# Substitutions in a minibinder against a bacterial cytoplasmic protein

The surface that this binder covers on its target, a bacterial cytoplasmic protein, consists mostly of loops, with a few residues contributed by helices. It presents aromatic rings, cysteines, acidic side chains and exposed backbone.

Target sequence: MDKYDLTAAHEAARFNRDVLEKNSKCGCFYCLKIFSPAEIEEWCPEQDEDEEVTAICPYCGIDAILPESADYPLTDEFLGAMQERWF

The starting minibinder has 94 residues: QKHLAEIFALFRDRESAKKIMRKAAEASPFGNYEILSEKNFDKYYEEFRENAEKFVRENGLGNLSPKEVLKSQPFMRWLHEFLRRVRREIRKQQ

In silico complex, binder last:
Amino acid sequence: MDKYDLTAAHEAARFNRDVLEKNSKCGCFYCLKIFSPAEIEEWCPEQDEDEEVTAICPYCGIDAILPESADYPLTDEFLGAMQERWF
Amino acid sequence: QKHLAEIFALFRDRESAKKIMRKAAEASPFGNYEILSEKNFDKYYEEFRENAEKFVRENGLGNLSPKEVLKSQPFMRWLHEFLRRVRREIRKQQ
Repeated sequence: MDKYDLTAAHEAARFNRDVLEKNSKCGCFYCLKIFSPAEIEEWCPEQDEDEEVTAICPYCGIDAILPESADYPLTDEFLGAMQERWF
Repeated sequence: QKHLAEIFALFRDRESAKKIMRKAAEASPFGNYEILSEKNFDKYYEEFRENAEKFVRENGLGNLSPKEVLKSQPFMRWLHEFLRRVRREIRKQQ
């Protein structure tokens, strides 16, 4: 876990709609569920209310969704470390 | 609900309420800096307190200890939804 930048990974949880639409897998770092981005139904606007760009977790309702990335693994261990750091 | 007084005392202490909102806002990728200003905290503190107390009472969370409430999924979901709504309101006023 020391080899991953948890602060940098946190940035991947915002403005992630375009990335998530290209992924087959994502994970929530609050409720720790790993699932298909196709299950995401609600998106938060970040600016001007008309641009819904950040995923809301369909299981817990928190905007804590990480897409796939070369910079971190989508595993229970990594999501658990993110939960501990941020929640 | 046997812990309501302890839970409400936590929300009624402004420094505790500020820490609760700060921790939740920092966990969100939306950033928390707008709610963290003293002006915005002062503006929205009473709304936070009133709605948090109502939520805890109406959802039976008063049987949990204060620490358990703050880590519970129903309260955490409510709190993040509250902060997202407040952030949107703040941005409309700018």

The binder meets this surface mainly through helix 2, the loop that follows it, and helix 5. All structures and binding effects described here are computed rather than measured. Each design is made from, and compared with, the baseline, meaning the best design up to that point.

## Q73F

Binder Gln73, in helix 5, rests against target Tyr30 and Cys60. Replacing it with phenylalanine is predicted to impair binding severely. No reliable pose emerges, so the cause is uncertain, although a rigid ring may fit poorly where a flexible amide sat.

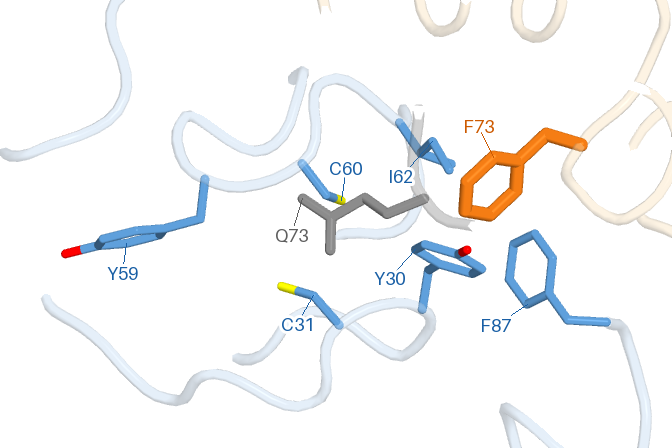
Q73F laid onto the baseline pose, with the old side chain gray, the new one orange and target residues, including Tyr30 and Cys60, blue. Dashes in these pictures mark polar contacts in a single prediction; the text follows the consensus of the predictions, so the two can differ.

## M76L

Leucine replaces binder Met76, a helix 5 residue that touches target Tyr30, Ile62 and Phe87. Predicted binding is weaker. Leu76 reaches only Tyr30, and some contacts farther along the helix with target Glu46 and Glu49 disappear. Methionine's longer, unbranched chain probably spans this hydrophobic patch better.

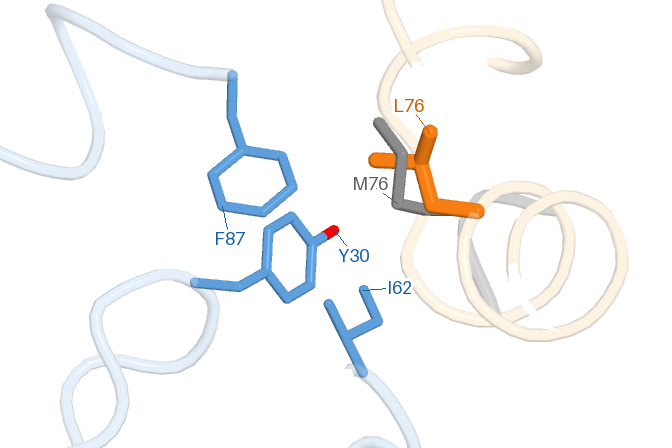
M76L beside target Tyr30, Ile62 and Phe87.

## H80E

Binder His80, one turn along helix 5, lies against target Ile62. With glutamate here, the predicted effect is strongly negative. The complex cannot be modelled with confidence, but a carboxylate plausibly suits neither the nonpolar Ile62 nor the target's neighboring Asp63.

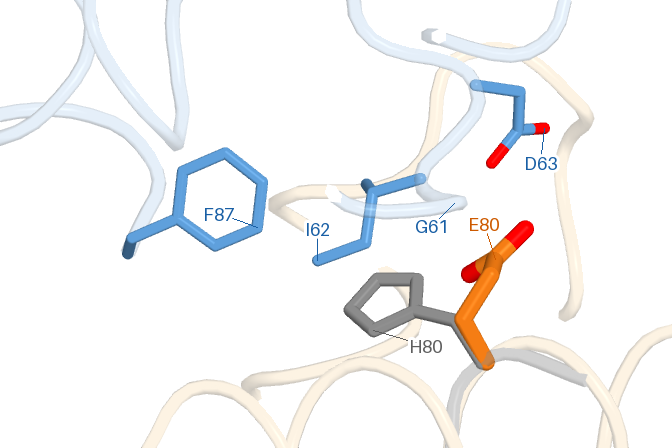
H80E laid onto the baseline pose, near target Ile62 and Asp63.

## F30L

Phe30, in the binder's loop, contacts target Cys44, Pro45, Glu46, Thr54 and Asp63. Substituting leucine is predicted to improve binding, and F30L enters the baseline. Leu30 retains Cys44, Thr54 and Asp63, while binder Pro29 gains target His10. Binder Arg87 loses a hydrogen bond to the target's Glu46 backbone, and binder Lys92 its salt bridge to target Glu49. The smaller hydrophobic side chain may let the loop settle well enough to outweigh these losses.

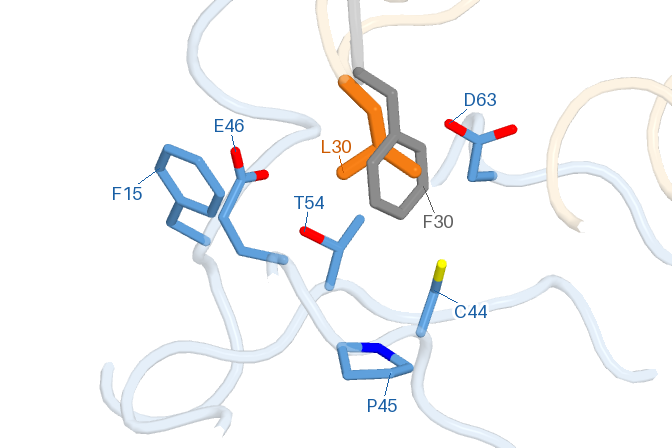
F30L among target Cys44, Pro45, Glu46, Thr54 and Asp63.

## P29Y

In this baseline, binder loop residue Pro29 touches target His10, Ala13, Arg14, Phe29 and Asp63. The design with tyrosine in its place underperforms in silico. The tyrosine keeps only Arg14, and binder Leu30 loses target Thr54, suggesting that a large ring cannot sit where compact proline does.

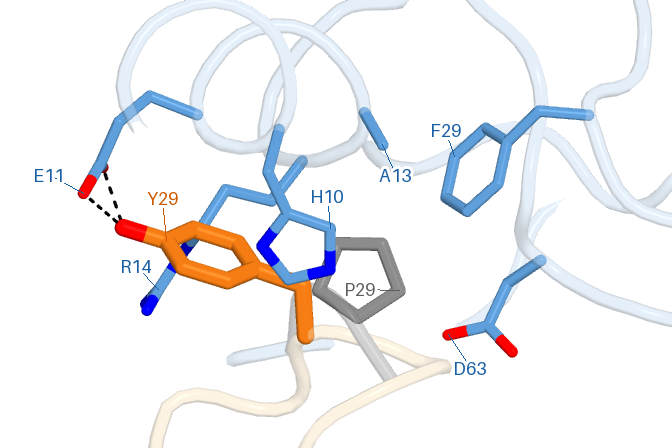
P29Y with target His10, Ala13, Arg14 and Asp63.

## M76P

Binder Met76, now contacting target Tyr30 and Ile62, becomes proline. Predicted binding is much weaker, and no dependable pose is found. Proline lacks the amide hydrogen needed for helical hydrogen bonding, so it probably distorts helix 5 as well as removing methionine's reach.

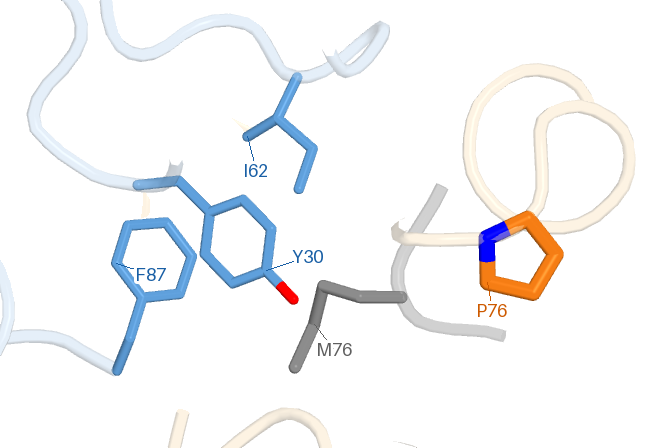
M76P laid onto the baseline pose, beside target Tyr30, Ile62 and Phe87.

## G31Y

Tyrosine replaces Gly31, a binder loop residue with no persistent target contact. The predicted effect is negative. Tyr31 makes no lasting contact either, so the contacts do not explain the result.

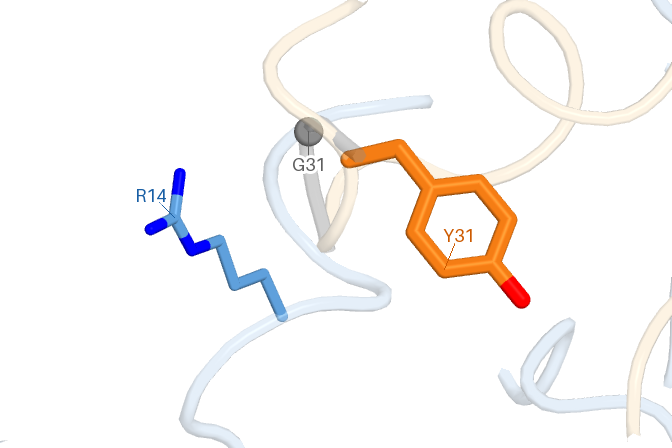
G31Y with target Arg14.

## R77E

Binder Arg77, in helix 5, lies across target Cys60 and Gly61. Reversing its charge with glutamate is predicted to weaken binding. Glu77 keeps Cys60 but loses Gly61. Shorter reach may be responsible, perhaps compounded by adding negative charge near an acidic target.

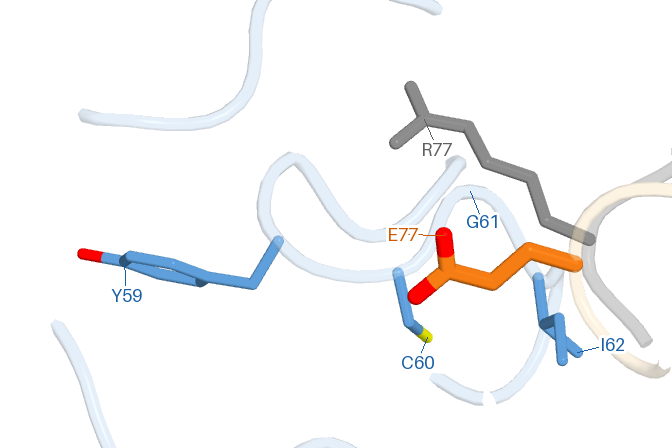
R77E near target Cys60 and Gly61.

## Q73W

Tryptophan replaces binder Gln73, which touches target Tyr30 and Cys60. This design underperforms in silico. Trp73 keeps Tyr30 but trades Cys60 for target Cys31, and binder Met76 loses target Ile62. Taken with Q73F, this suggests that aromatic bulk here disturbs the seating of helix 5, though size alone cannot explain why phenylalanine fares worse.

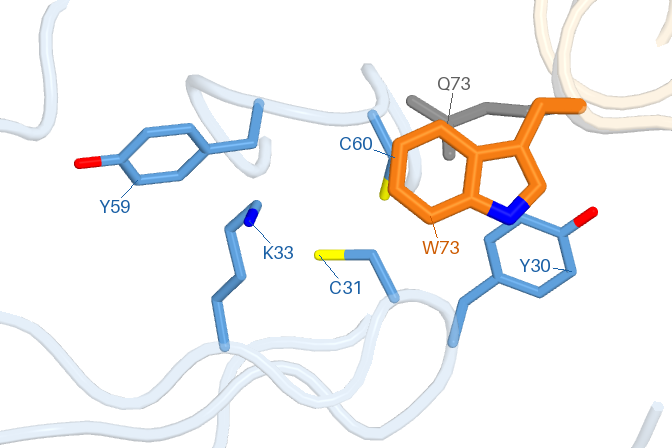
Q73W beside target Tyr30, Cys31 and Cys60.

## L30R

Binder Leu30 sits against target Cys44, Thr54 and Asp63. Arginine at this position is predicted to impair binding. Arg30 touches Cys44 and forms salt bridges with target Glu46 and Asp63, but it gives up Thr54, and binder Arg84 loses target Ile56. Charged groups must shed water to pair, and the new bridges may not repay both that cost and the lost packing.

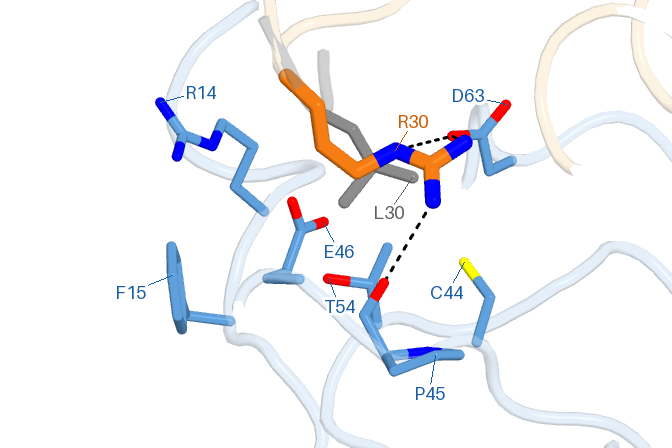
L30R among target Cys44, Glu46, Thr54 and Asp63.

## A27H

Binder Ala27, in helix 2, contacts target Phe87 and hydrogen bonds through its backbone to target His10. With histidine substituted, predicted binding is weaker. His27 keeps Phe87 but loses the hydrogen bond, and binder Pro29, Leu30 and Met76 lose target His10, Thr54 and Ile62, respectively. Binder Arg87 gains contacts, but binder Glu34 approaches the like-charged target Asp48. The larger side chain appears to shift the binder.

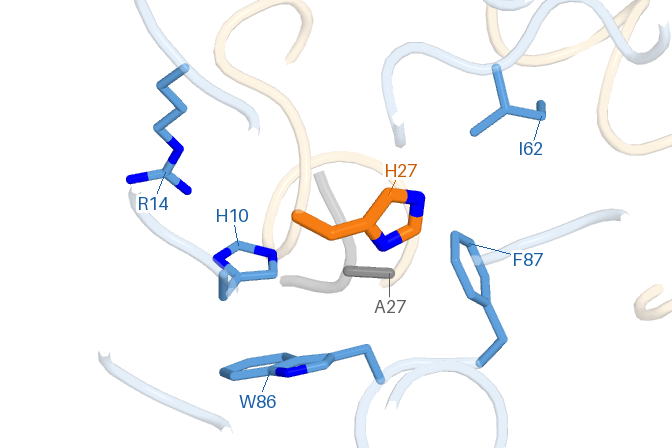
A27H near target His10, Trp86 and Phe87.

## R77Y

Tyrosine takes the place of binder Arg77 over target Cys60 and Gly61. The predicted effect is strongly negative. Tyr77 touches only Gly61, and binder Arg84 loses target Ile56. Although binder Gln73 gains a hydrogen bond to the Cys60 backbone, binder Glu81 comes close to another acid, target Glu42. A rigid ring probably cannot follow this surface as arginine does.

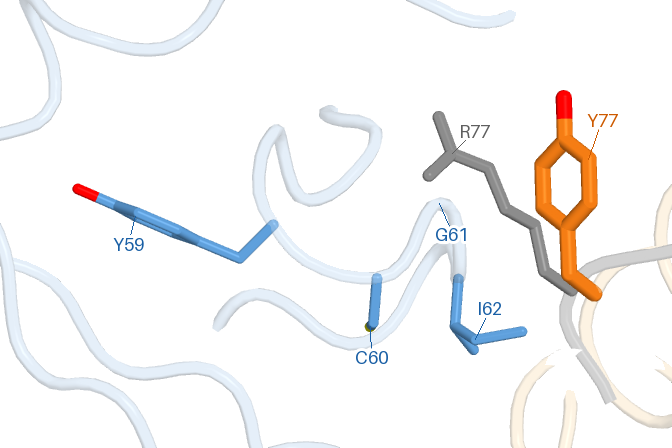
R77Y with target Tyr59, Cys60 and Gly61.

## S28L

Ser28, in the binder's loop, hydrogen bonds to target Asp63. Changing it to leucine is predicted to weaken binding greatly. Leu28 only grazes target His10 and Asp63. Other contacts rearrange, with some gained but packing against target His10, Thr54 and Ile56 lost. Serine's small hydroxyl likely both satisfies the carboxylate and positions the loop.

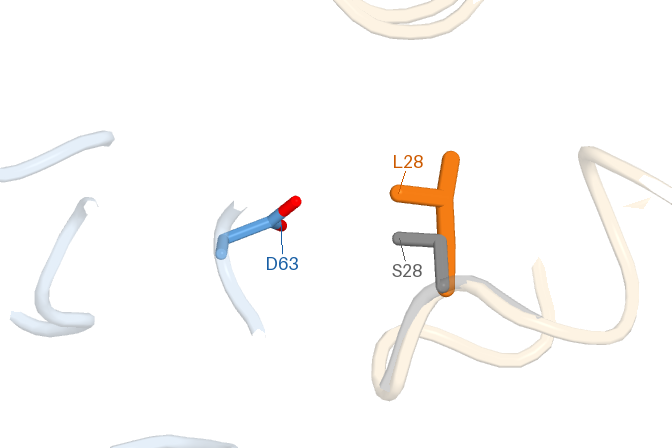
S28L beside target Asp63.

## R84K

Binder Arg84, in helix 5, contacts target Cys44 and Ile56, hydrogen bonds to the target's Gly61 backbone and forms a salt bridge with its Asp63. With lysine here, predicted binding is far weaker. Lys84 retains only the Gly61 bond, and binder Met76 and Arg77 lose some packing, although binder Lys23 gains a hydrogen bond. Since the charge is unchanged, the likely difference is arginine's broad guanidinium group, which can engage several partners at once.

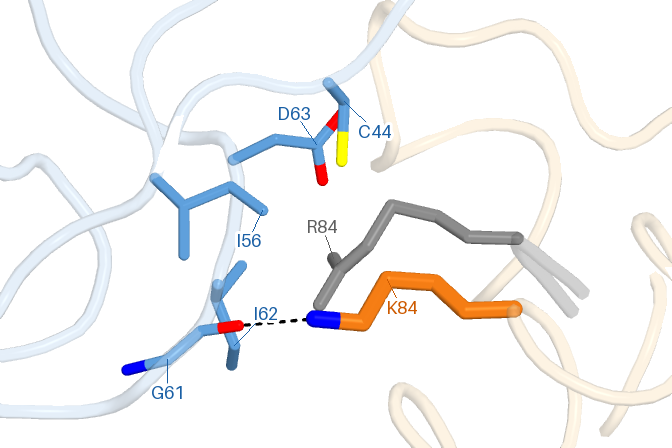
R84K among target Cys44, Ile56, Gly61 and Asp63.

## P29S

Serine replaces binder Pro29, which touches target His10, Ala13, Arg14, Phe29 and Asp63. The substitution is predicted to impair binding. Ser29 adds hydrogen bonds to target Glu46 and Asp63 but loses His10 and Phe29, while binder Leu30 loses target Thr54. As tyrosine also underperforms, proline's compact ring and constrained backbone may matter more than extra polar bonds.

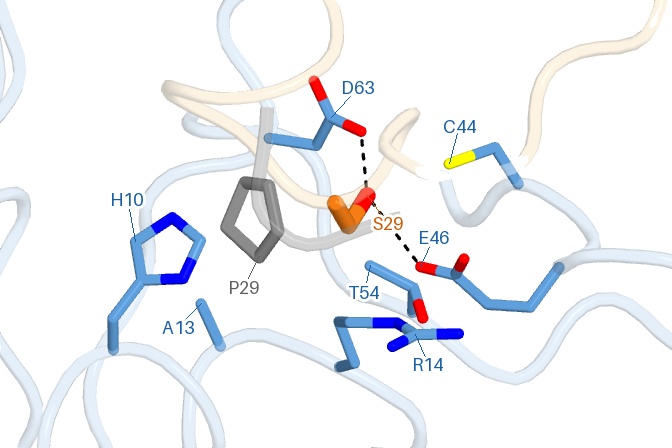
P29S with target His10, Arg14, Glu46 and Asp63.

## R77V

Binder Arg77, against target Cys60 and Gly61, becomes valine. The predicted effect is negative. Val77 keeps Cys60 and picks up target Ile62 but, like glutamate, misses Gly61. Its short reach and modest helix preference may both contribute.

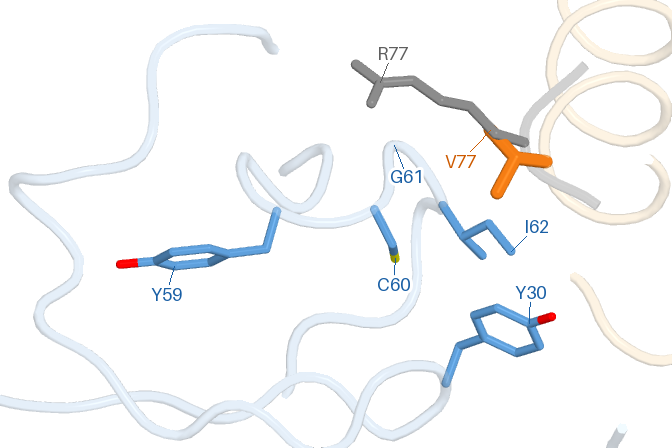
R77V near target Cys60, Gly61 and Ile62.

## R77F

Phenylalanine replaces binder Arg77 at its contact with target Cys60 and Gly61. The design underperforms by a wide margin in silico. As with tyrosine, the ring keeps only Gly61 while binder Gln73 bonds to the Cys60 backbone. Among the variants at this position, those losing Cys60 fare worse than those losing Gly61, and arginine may be favored because it spans both.

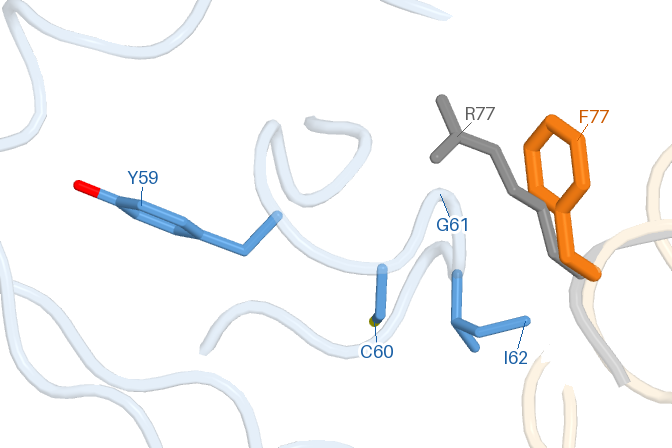
R77F beside target Tyr59, Cys60 and Gly61.

## G31I

Isoleucine replaces binder Gly31, the loop residue without a persistent target contact. Predicted binding is stronger, and G31I joins the baseline. Ile31 also has no stable partner on the target, and binder Pro29 loses target Asp63, so the contacts do not account for the gain. A β-branched residue might restrict the loop in a useful way that tyrosine does not, but this is conjecture.

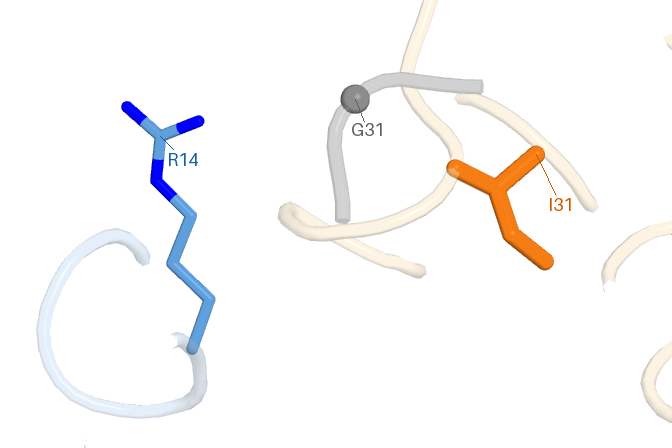
G31I with target Arg14.

## F30L with G31I

The best design overall carries F30L and G31I, and it far outperforms the starting binder in silico, with a confidently modelled interface.

Final sequence: QKHLAEIFALFRDRESAKKIMRKAAEASPLINYEILSEKNFDKYYEEFRENAEKFVRENGLGNLSPKEVLKSQPFMRWLHEFLRRVRREIRKQQ

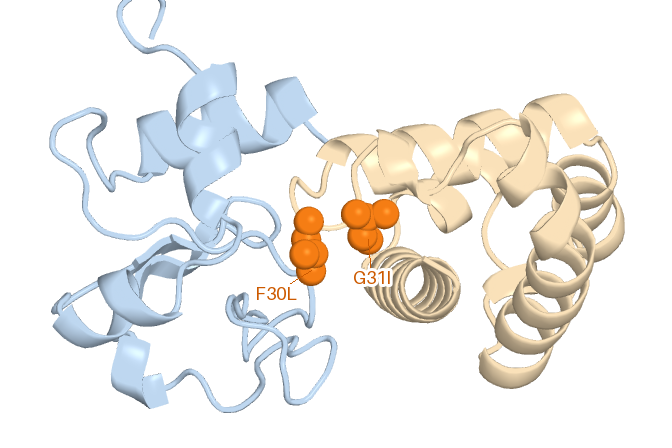
The whole complex, with the target pale blue, the binder pale orange and the F30L and G31I side chains as orange spheres.

## What the target wants from a binder

The predictions favor a binder that engages target Asp63 from both the loop and helix 5, through the hydroxyl of Ser28 and the guanidinium of Arg84. Around binder Ser28, they favor compact residues: Ala27 by target His10 and Phe87, Pro29 against target His10, Ala13 and Arg14, and Leu30 against target Phe15, Cys44 and Thr54. Isoleucine is preferred at binder position 31, apparently for an indirect reason.

Along helix 5, the predictions favor flexible side chains with enough reach: Gln73 for target Tyr30 and Cys60, Met76 for target Tyr30 and Phe87, and Arg77 for target Cys60 and Gly61. Binder His80 covers target Ile62.

They disfavor aromatic rings at binder positions 27, 29, 31, 73 and 77, glutamate at 77 or 80, leucine at 28 and proline at 76. Even the conservative substitutions M76L and R84K are predicted to weaken binding, as are those that gain salt bridges or hydrogen bonds in the loop at the expense of its packing.